User: What surface does this nanobody cover on its target, an actinomycete phosphopantetheine adenylyltransferase?

Target: MIRALFPGSFDPFTIGHLDIAERAAAQVGELVVGVGANPAKNPMFTVEQRVAMASAALAHLGNVRVAALQGATMDAARGLGAALIVKGVRGADDAAHEAVQAAFNLEAGGIDTWWIPTRPALSHVSSSAVRELFRLGKDAHRYVPPAISRFMTDNRGGS

Starting nanobody: ELQLVESGGGLVQAGGSLTVSCAASGRSISSFHMGWSRQAPGKERELVAGIYGNFVTAYADTVKGRFTISRDNAKNTLYLQMNSLKPEDTAMYYCAAAELTGNLARARYWGQGTQVTVSG

Here is the predicted structure of the unmutated complex.
């Protein structure tokens, strides 16, 4: 059966990511949700926190696990024994950008990328939007799974 | 290796409260996702509460608002406080642990369980 990698920064994991993960997990033997160490200049949550948040959100899926990724996505996929990478895509502009990366991963790493179109009702949901609402002191609960909403509320003003 | 032993189960009236405990030995529970699963006769095992990476708690909808998971890393012990108990909560309750790269739904470490019976 196929093992797939769903990579991302997940800062934080959102209901959009949850939808993609659920749909991918239904089609593969195992889905690894890979949290990149991606040292964005100002990440909101540590890699450990992001792994914990995604793990809590995905606990209902028996064939899903969450891991911190090291190195390039294609190397992480190979190290995990993943046959493919799964990505959510929002629209045509998103797909154009992802196509270049997917071609590189296939040629250089031998790993195909499969896309799952984002549901229209979730197209406005992104980690960056959630982070912006959180920084403004606004409620973001409807854009993240409940365990993550509770964690974010409990950690206001903390690191 | 990590070993888990549950205690605190028993018979309780509907509407009552009970706390079950899980004493761990061999390794620190701080290195695991920790959780409680339950299994009623004739039903599949259900994860009812989890603590992920020492940070994030999550609950099944069937127990949300009534159950509270907590941990005491100094005593290497996991707890489940169960309030407003219903006859439907009757089950064998199991302590479970998964490596931080694993999933509690497929936990590698399990206790033998403690029976909780809610009469009403």

Advisor: It covers a helical face rich in alanine and the strand beside it. The binder's CDR2 loop lies over target Ala52, Ala56, Ala59 and Phe151, while CDR3 hydrogen-bonds to the backbone of target Leu61, Gly62 and Val64. Numbering is sequential along each chain. All structures here are computed, and each mutation's effect is inferred from how a prediction rates the interface, not measured.

User: What do p.His33Val, p.Tyr52Gly, p.Leu100Ile and p.Arg106Lys do together?

Advisor: They are predicted to impair binding severely. Binder Tyr52 lies across the target helix and Arg106 bonds to target Gly62, while binder His33 and Leu100 make only glancing contact. The mutant has no reliable placement. Removing the ring may leave a gap, but its effect is not isolated.

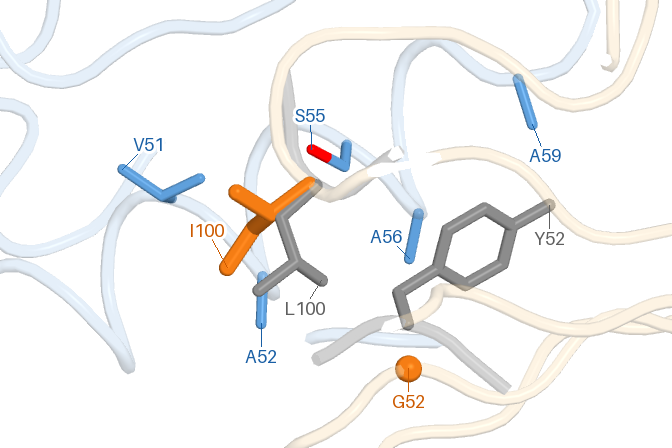
Binder p.Tyr52Gly and p.Leu100Ile are overlaid on the earlier pose, old side chains gray and new orange, with target Val51, Ala52, Ser55, Ala56 and Ala59 in blue. Here and below, any dashes link polar atoms that lie close in one sampled model; the text follows the consensus of the predictions, so the two can differ.

User: And p.Leu100Tyr alone?

Advisor: Binding is predicted to be greatly impaired. In CDR3, Leu100 only brushes target Val51 and Val66, yet tyrosine leaves the pose uncertain. The ring may be too bulky, though such light contacts explain little.

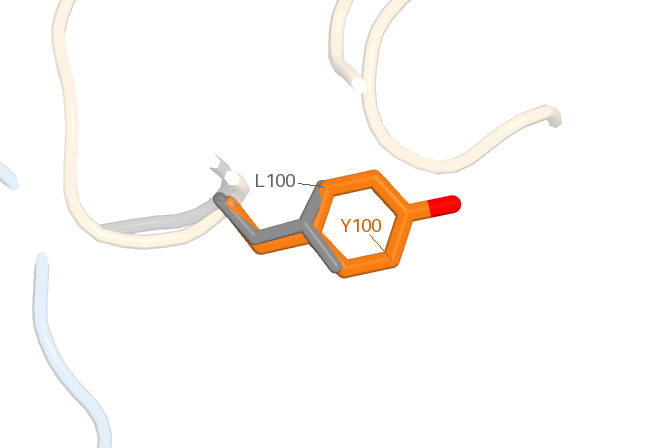
Binder p.Leu100Tyr is shown close up.

User: What about p.Tyr52Phe?

Advisor: This is predicted to improve binding, and the mutant becomes the working design. Both rings rest on target Ala52, Ser55, Ala56 and Ala59. This mostly nonpolar patch probably suits a ring with no hydroxyl to pull out of water.

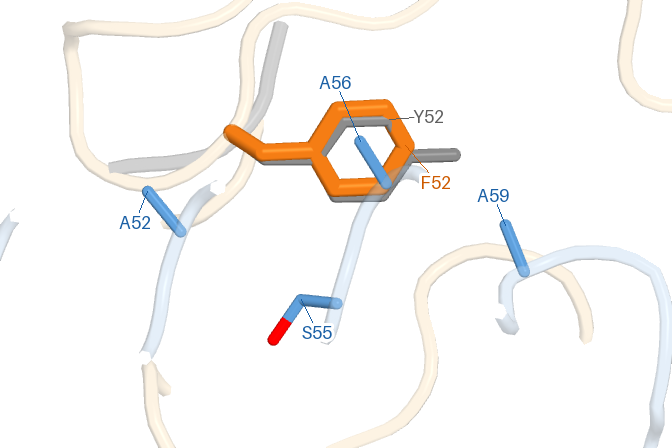
Binder p.Tyr52Phe appears with target Ala52, Ser55, Ala56 and Ala59.

User: How do p.Ala58Ser and p.Thr101Glu fare?

Advisor: The pair is predicted to improve binding, and both are kept. In CDR2, Ser58 trades alanine's packing on target Ala147 for light contact with target Ala56 and Ala147. In CDR3, Glu101 settles against target Ala67, where threonine only skims the strand. Its longer reach may help, but either mutation could be responsible.

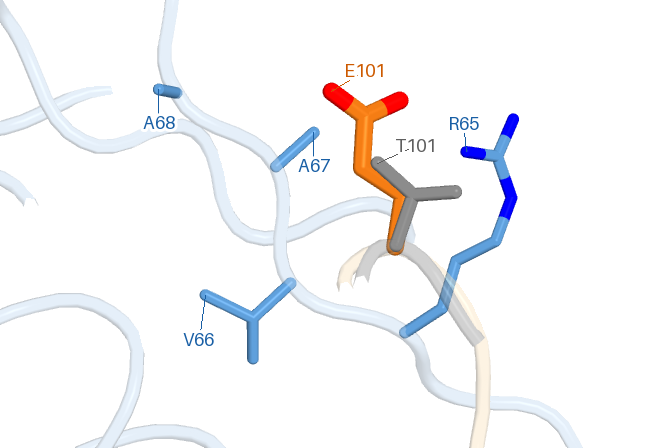
Binder p.Thr101Glu appears with target Arg65, Val66, Ala67 and Ala68.

User: What follows from p.His33Ser, p.Phe52Met, p.Asn103Ile and p.Arg106Asn?

Advisor: They are predicted to impair binding sharply, leaving no dependable pose. In the working design, CDR1's His33 hydrogen-bonds to target Ser55, while binder Phe52 covers the helix and Asn103 and Arg106 bond to target backbone. Isoleucine's side chain cannot hydrogen-bond and methionine lacks a flat face, so several supports may vanish together.

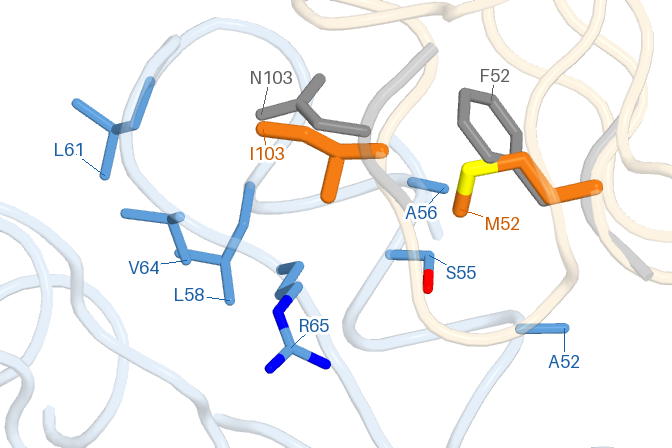
Binder p.Phe52Met and p.Asn103Ile are overlaid on the earlier pose near target Ala52, Ser55, Ala56, Leu61 and Val64.

User: And p.His33Tyr with p.Gly53Ala?

Advisor: This pair is predicted to impair binding greatly. Binder His33 bonds to target Ser55, and binder Gly53 grazes target Ala52. Tyrosine may disrupt that bond, but the mutant's pose is too uncertain to tell.

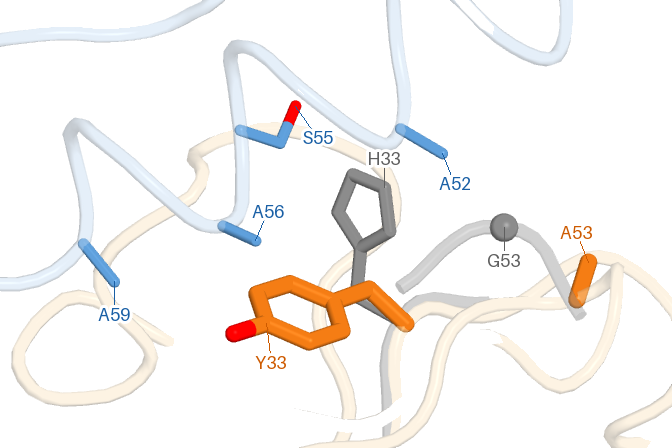
Binder p.His33Tyr and p.Gly53Ala are overlaid on the earlier pose near target Ala52, Ser55, Ala56 and Ala59.

User: What about p.Gly53Leu with p.Leu100Val?

Advisor: These are predicted to impair binding, so the working design stands. Binder Leu53 makes fuller contact with target Ala52 than glycine does, while binder Val100 keeps light contact with target Val51 and Val66 and adds Ser55. These contacts do not explain the loss.

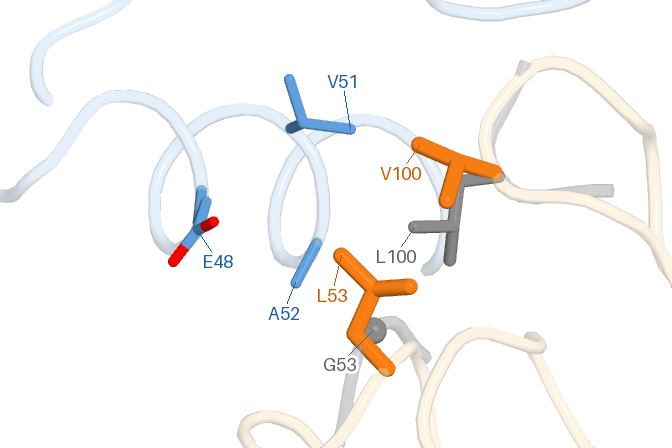
Binder p.Gly53Leu and p.Leu100Val appear with target Glu48, Val51 and Ala52.

User: How about p.Phe52Leu and p.Ser58Pro?

Advisor: Predicted binding is badly impaired, and the nanobody cannot be placed reliably. Leucine may cover the target's alanines less well than the ring. Proline replaces a serine lightly touching target Ala56 and Ala147, and could distort the binder's backbone.

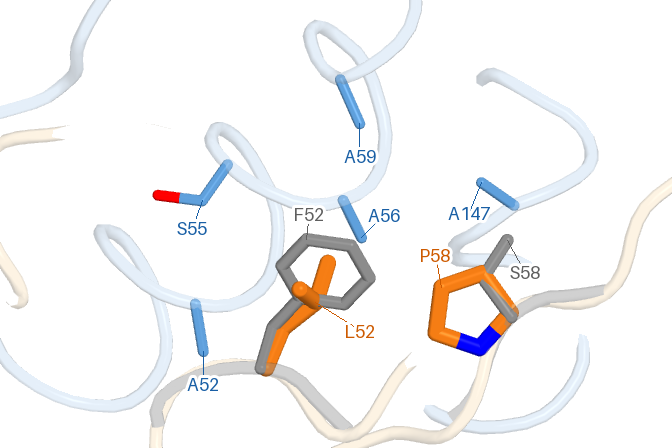
Binder p.Phe52Leu and p.Ser58Pro are overlaid on the earlier pose near target Ala52, Ser55, Ala56, Ala59 and Ala147.

User: What does p.Phe52Trp do?

Advisor: It is predicted to leave binding about the same, so phenylalanine stays. Tryptophan also covers target Ala52, Ser55, Ala56 and Ala59, suggesting that the patch accepts a larger ring without rewarding it.

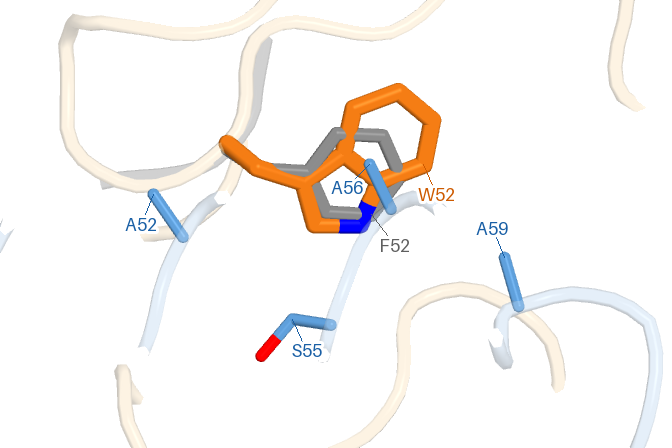
Binder p.Phe52Trp appears with target Ala52, Ser55, Ala56 and Ala59.

User: And p.Phe55Val, p.Thr57Pro, p.Glu101Ser and p.Ala105His?

Advisor: Together they are predicted to improve binding, and all enter the working design. In CDR2, Val55 keeps target Phe151 but gives up phenylalanine's contacts with target Glu48, Gln49 and Ala52. Binder Pro57 brushes target Ala56 as well as Ala147, which threonine also grazes.

In CDR3, Ser101 still rests on target Ala67 and adds a bond from its own backbone to target Arg65. Where alanine hardly reaches target Ala59, binder His105 bonds to that residue's backbone and leans on target Gly62.

Elsewhere, binder Ser58 now packs against target Ala56 and bonds to its backbone, binder Asn103 switches a bond from target Leu61 to Gly62, and binder Arg106 loses its packing there. The new hydrogen bonds may outweigh the lost packing, but no single mutation can take the credit.

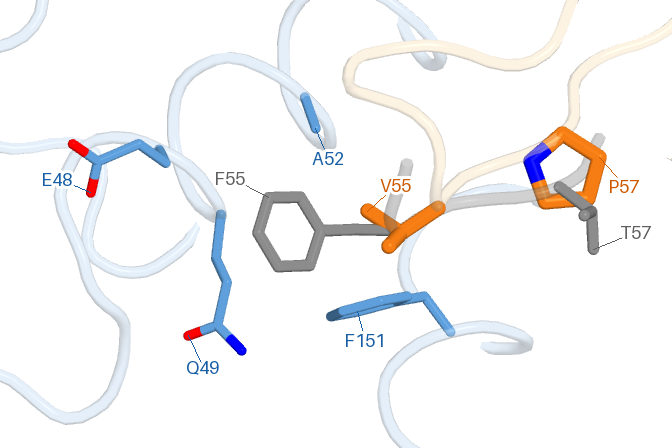
Binder p.Phe55Val and p.Thr57Pro appear with target Glu48, Gln49, Ala52 and Phe151.

User: What happens with p.Gly53Arg and p.Val56Asp?

Advisor: They are predicted to impair binding severely, with no trustworthy pose. Binder Val56 nestles among target Ala52, Met53, Ala56 and Phe151, where burying a charge is probably costly. Arginine may also crowd target Ala52, which glycine just touches.

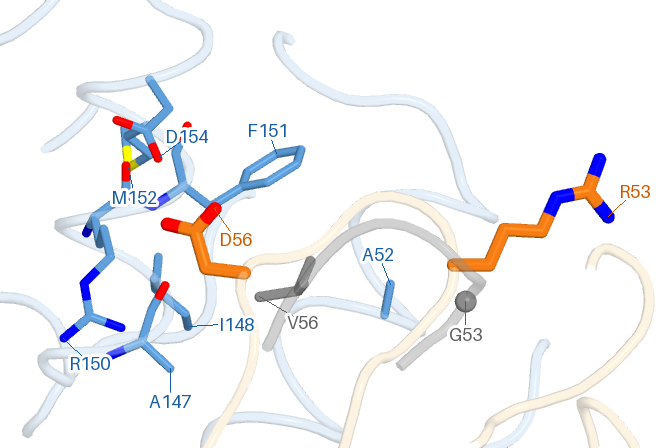
Binder p.Gly53Arg and p.Val56Asp are overlaid on the earlier pose near target Ala52, Ala147, Arg150 and Phe151.

User: And p.Ser101Asn?

Advisor: Predicted binding is essentially unchanged, and serine stays. Both residues contact target Ala67 and bond to target Arg65 through the binder's backbone, which may explain the tolerance.

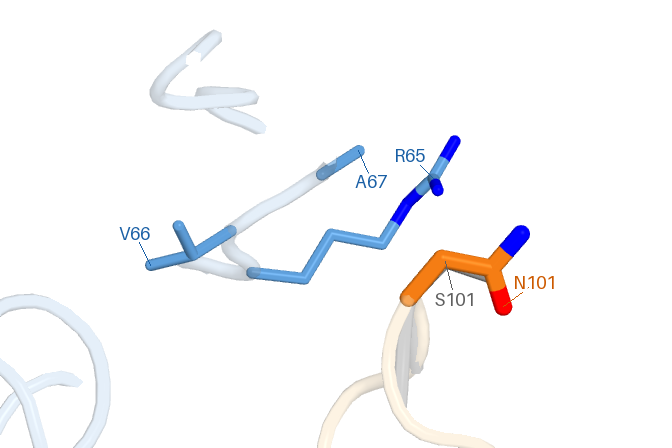
Binder p.Ser101Asn appears with target Arg65, Val66 and Ala67.

User: What of p.Phe52Tyr, p.Val56Ile, p.Asn103Thr and p.His105Gly?

Advisor: This set is predicted to impair binding greatly, and its pose is unresolved. It restores the less favored hydroxyl, enlarges the valine beside target Phe151, and replaces the side chains bonding to target Gly62 and Ala59. Any of these could contribute.

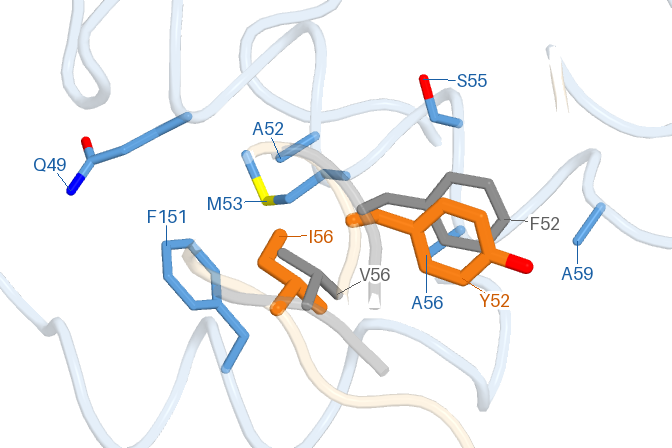
Binder p.Phe52Tyr and p.Val56Ile appear with target Ala52, Met53, Ala56, Ala59 and Phe151.

User: How do p.Phe52Ile, p.Gly53Ala, p.Val56Lys and p.Pro57Ala fare?

Advisor: Binding is predicted to be heavily impaired, with no reliable placement. Binder Gly53 and Pro57 touch the target only lightly, so losing the ring over the helix and putting lysine in valine's nonpolar niche are plausible causes, though loop shape may matter too.

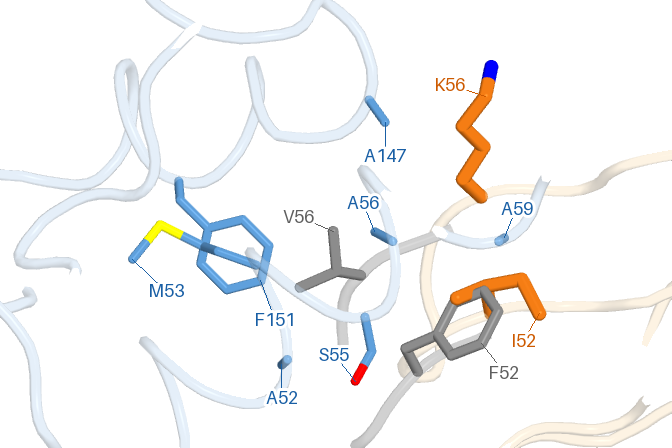
Binder p.Phe52Ile and p.Val56Lys appear with target Ala52, Met53, Ala56, Ala59 and Phe151.

User: And p.Phe52Gln, p.Pro57Glu, p.Ser58Leu and p.His105Leu?

Advisor: They are predicted to impair binding sharply, and no convincing pose emerges. Glutamine and glutamate bring polar groups toward the target's alanines, while leucines cannot reproduce the side-chain bonds to the backbone of target Ala56 and Ala59. Both mismatches may contribute.

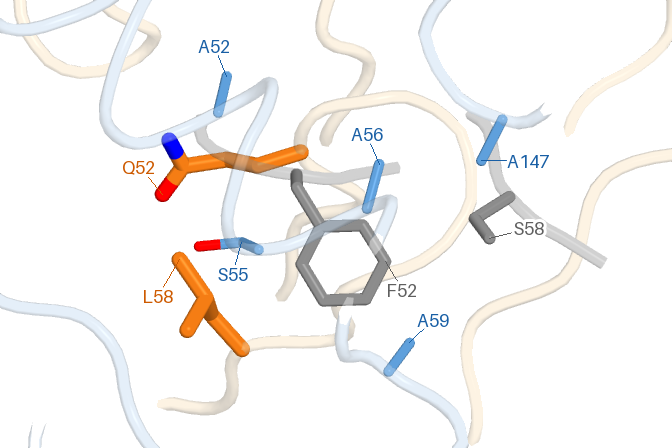
Binder p.Phe52Gln and p.Ser58Leu appear with target Ala52, Ser55, Ala56, Ala59 and Ala147.

User: Which design is best overall?

Advisor: The working design, carrying p.Tyr52Phe, p.Phe55Val, p.Thr57Pro, p.Ala58Ser, p.Thr101Ser and p.Ala105His. Together these are predicted to improve binding greatly over the start, with a confidently modelled interface.

Final nanobody: ELQLVESGGGLVQAGGSLTVSCAASGRSISSFHMGWSRQAPGKERELVAGIFGNVVPSYADTVKGRFTISRDNAKNTLYLQMNSLKPEDTAMYYCAAAELSGNLHRARYWGQGTQVTVSG

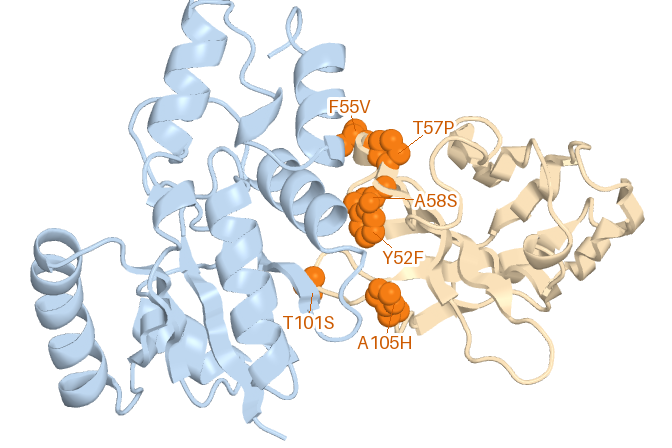
The final complex shows the target in pale blue and the binder in pale orange, with side chains that differ from the start as orange spheres.

User: What does this target want from a binder?

Advisor: The predictions favor nonpolar cover for the helices, bordered by hydrogen bonds. Binder position 52 suits phenylalanine, or about equally tryptophan, over the target's alanines. Binder Val56 fits between the helices, with Val55 beside it on target Phe151.

Around them, the favored design has polar Ser58, Asn103 and His105 bonding to the backbone of target Ala56, Gly62 and Ala59, respectively. Binder position 101 holds the strand through its backbone and accepts serine or asparagine.

The predictions disfavor tyrosine at binder position 100 and, less strongly, at 52. Nonaromatic residues at 52, charge at 56 and replacements of binder His33, Gly53 or Asn103 also look risky, though that evidence comes only from combined mutations.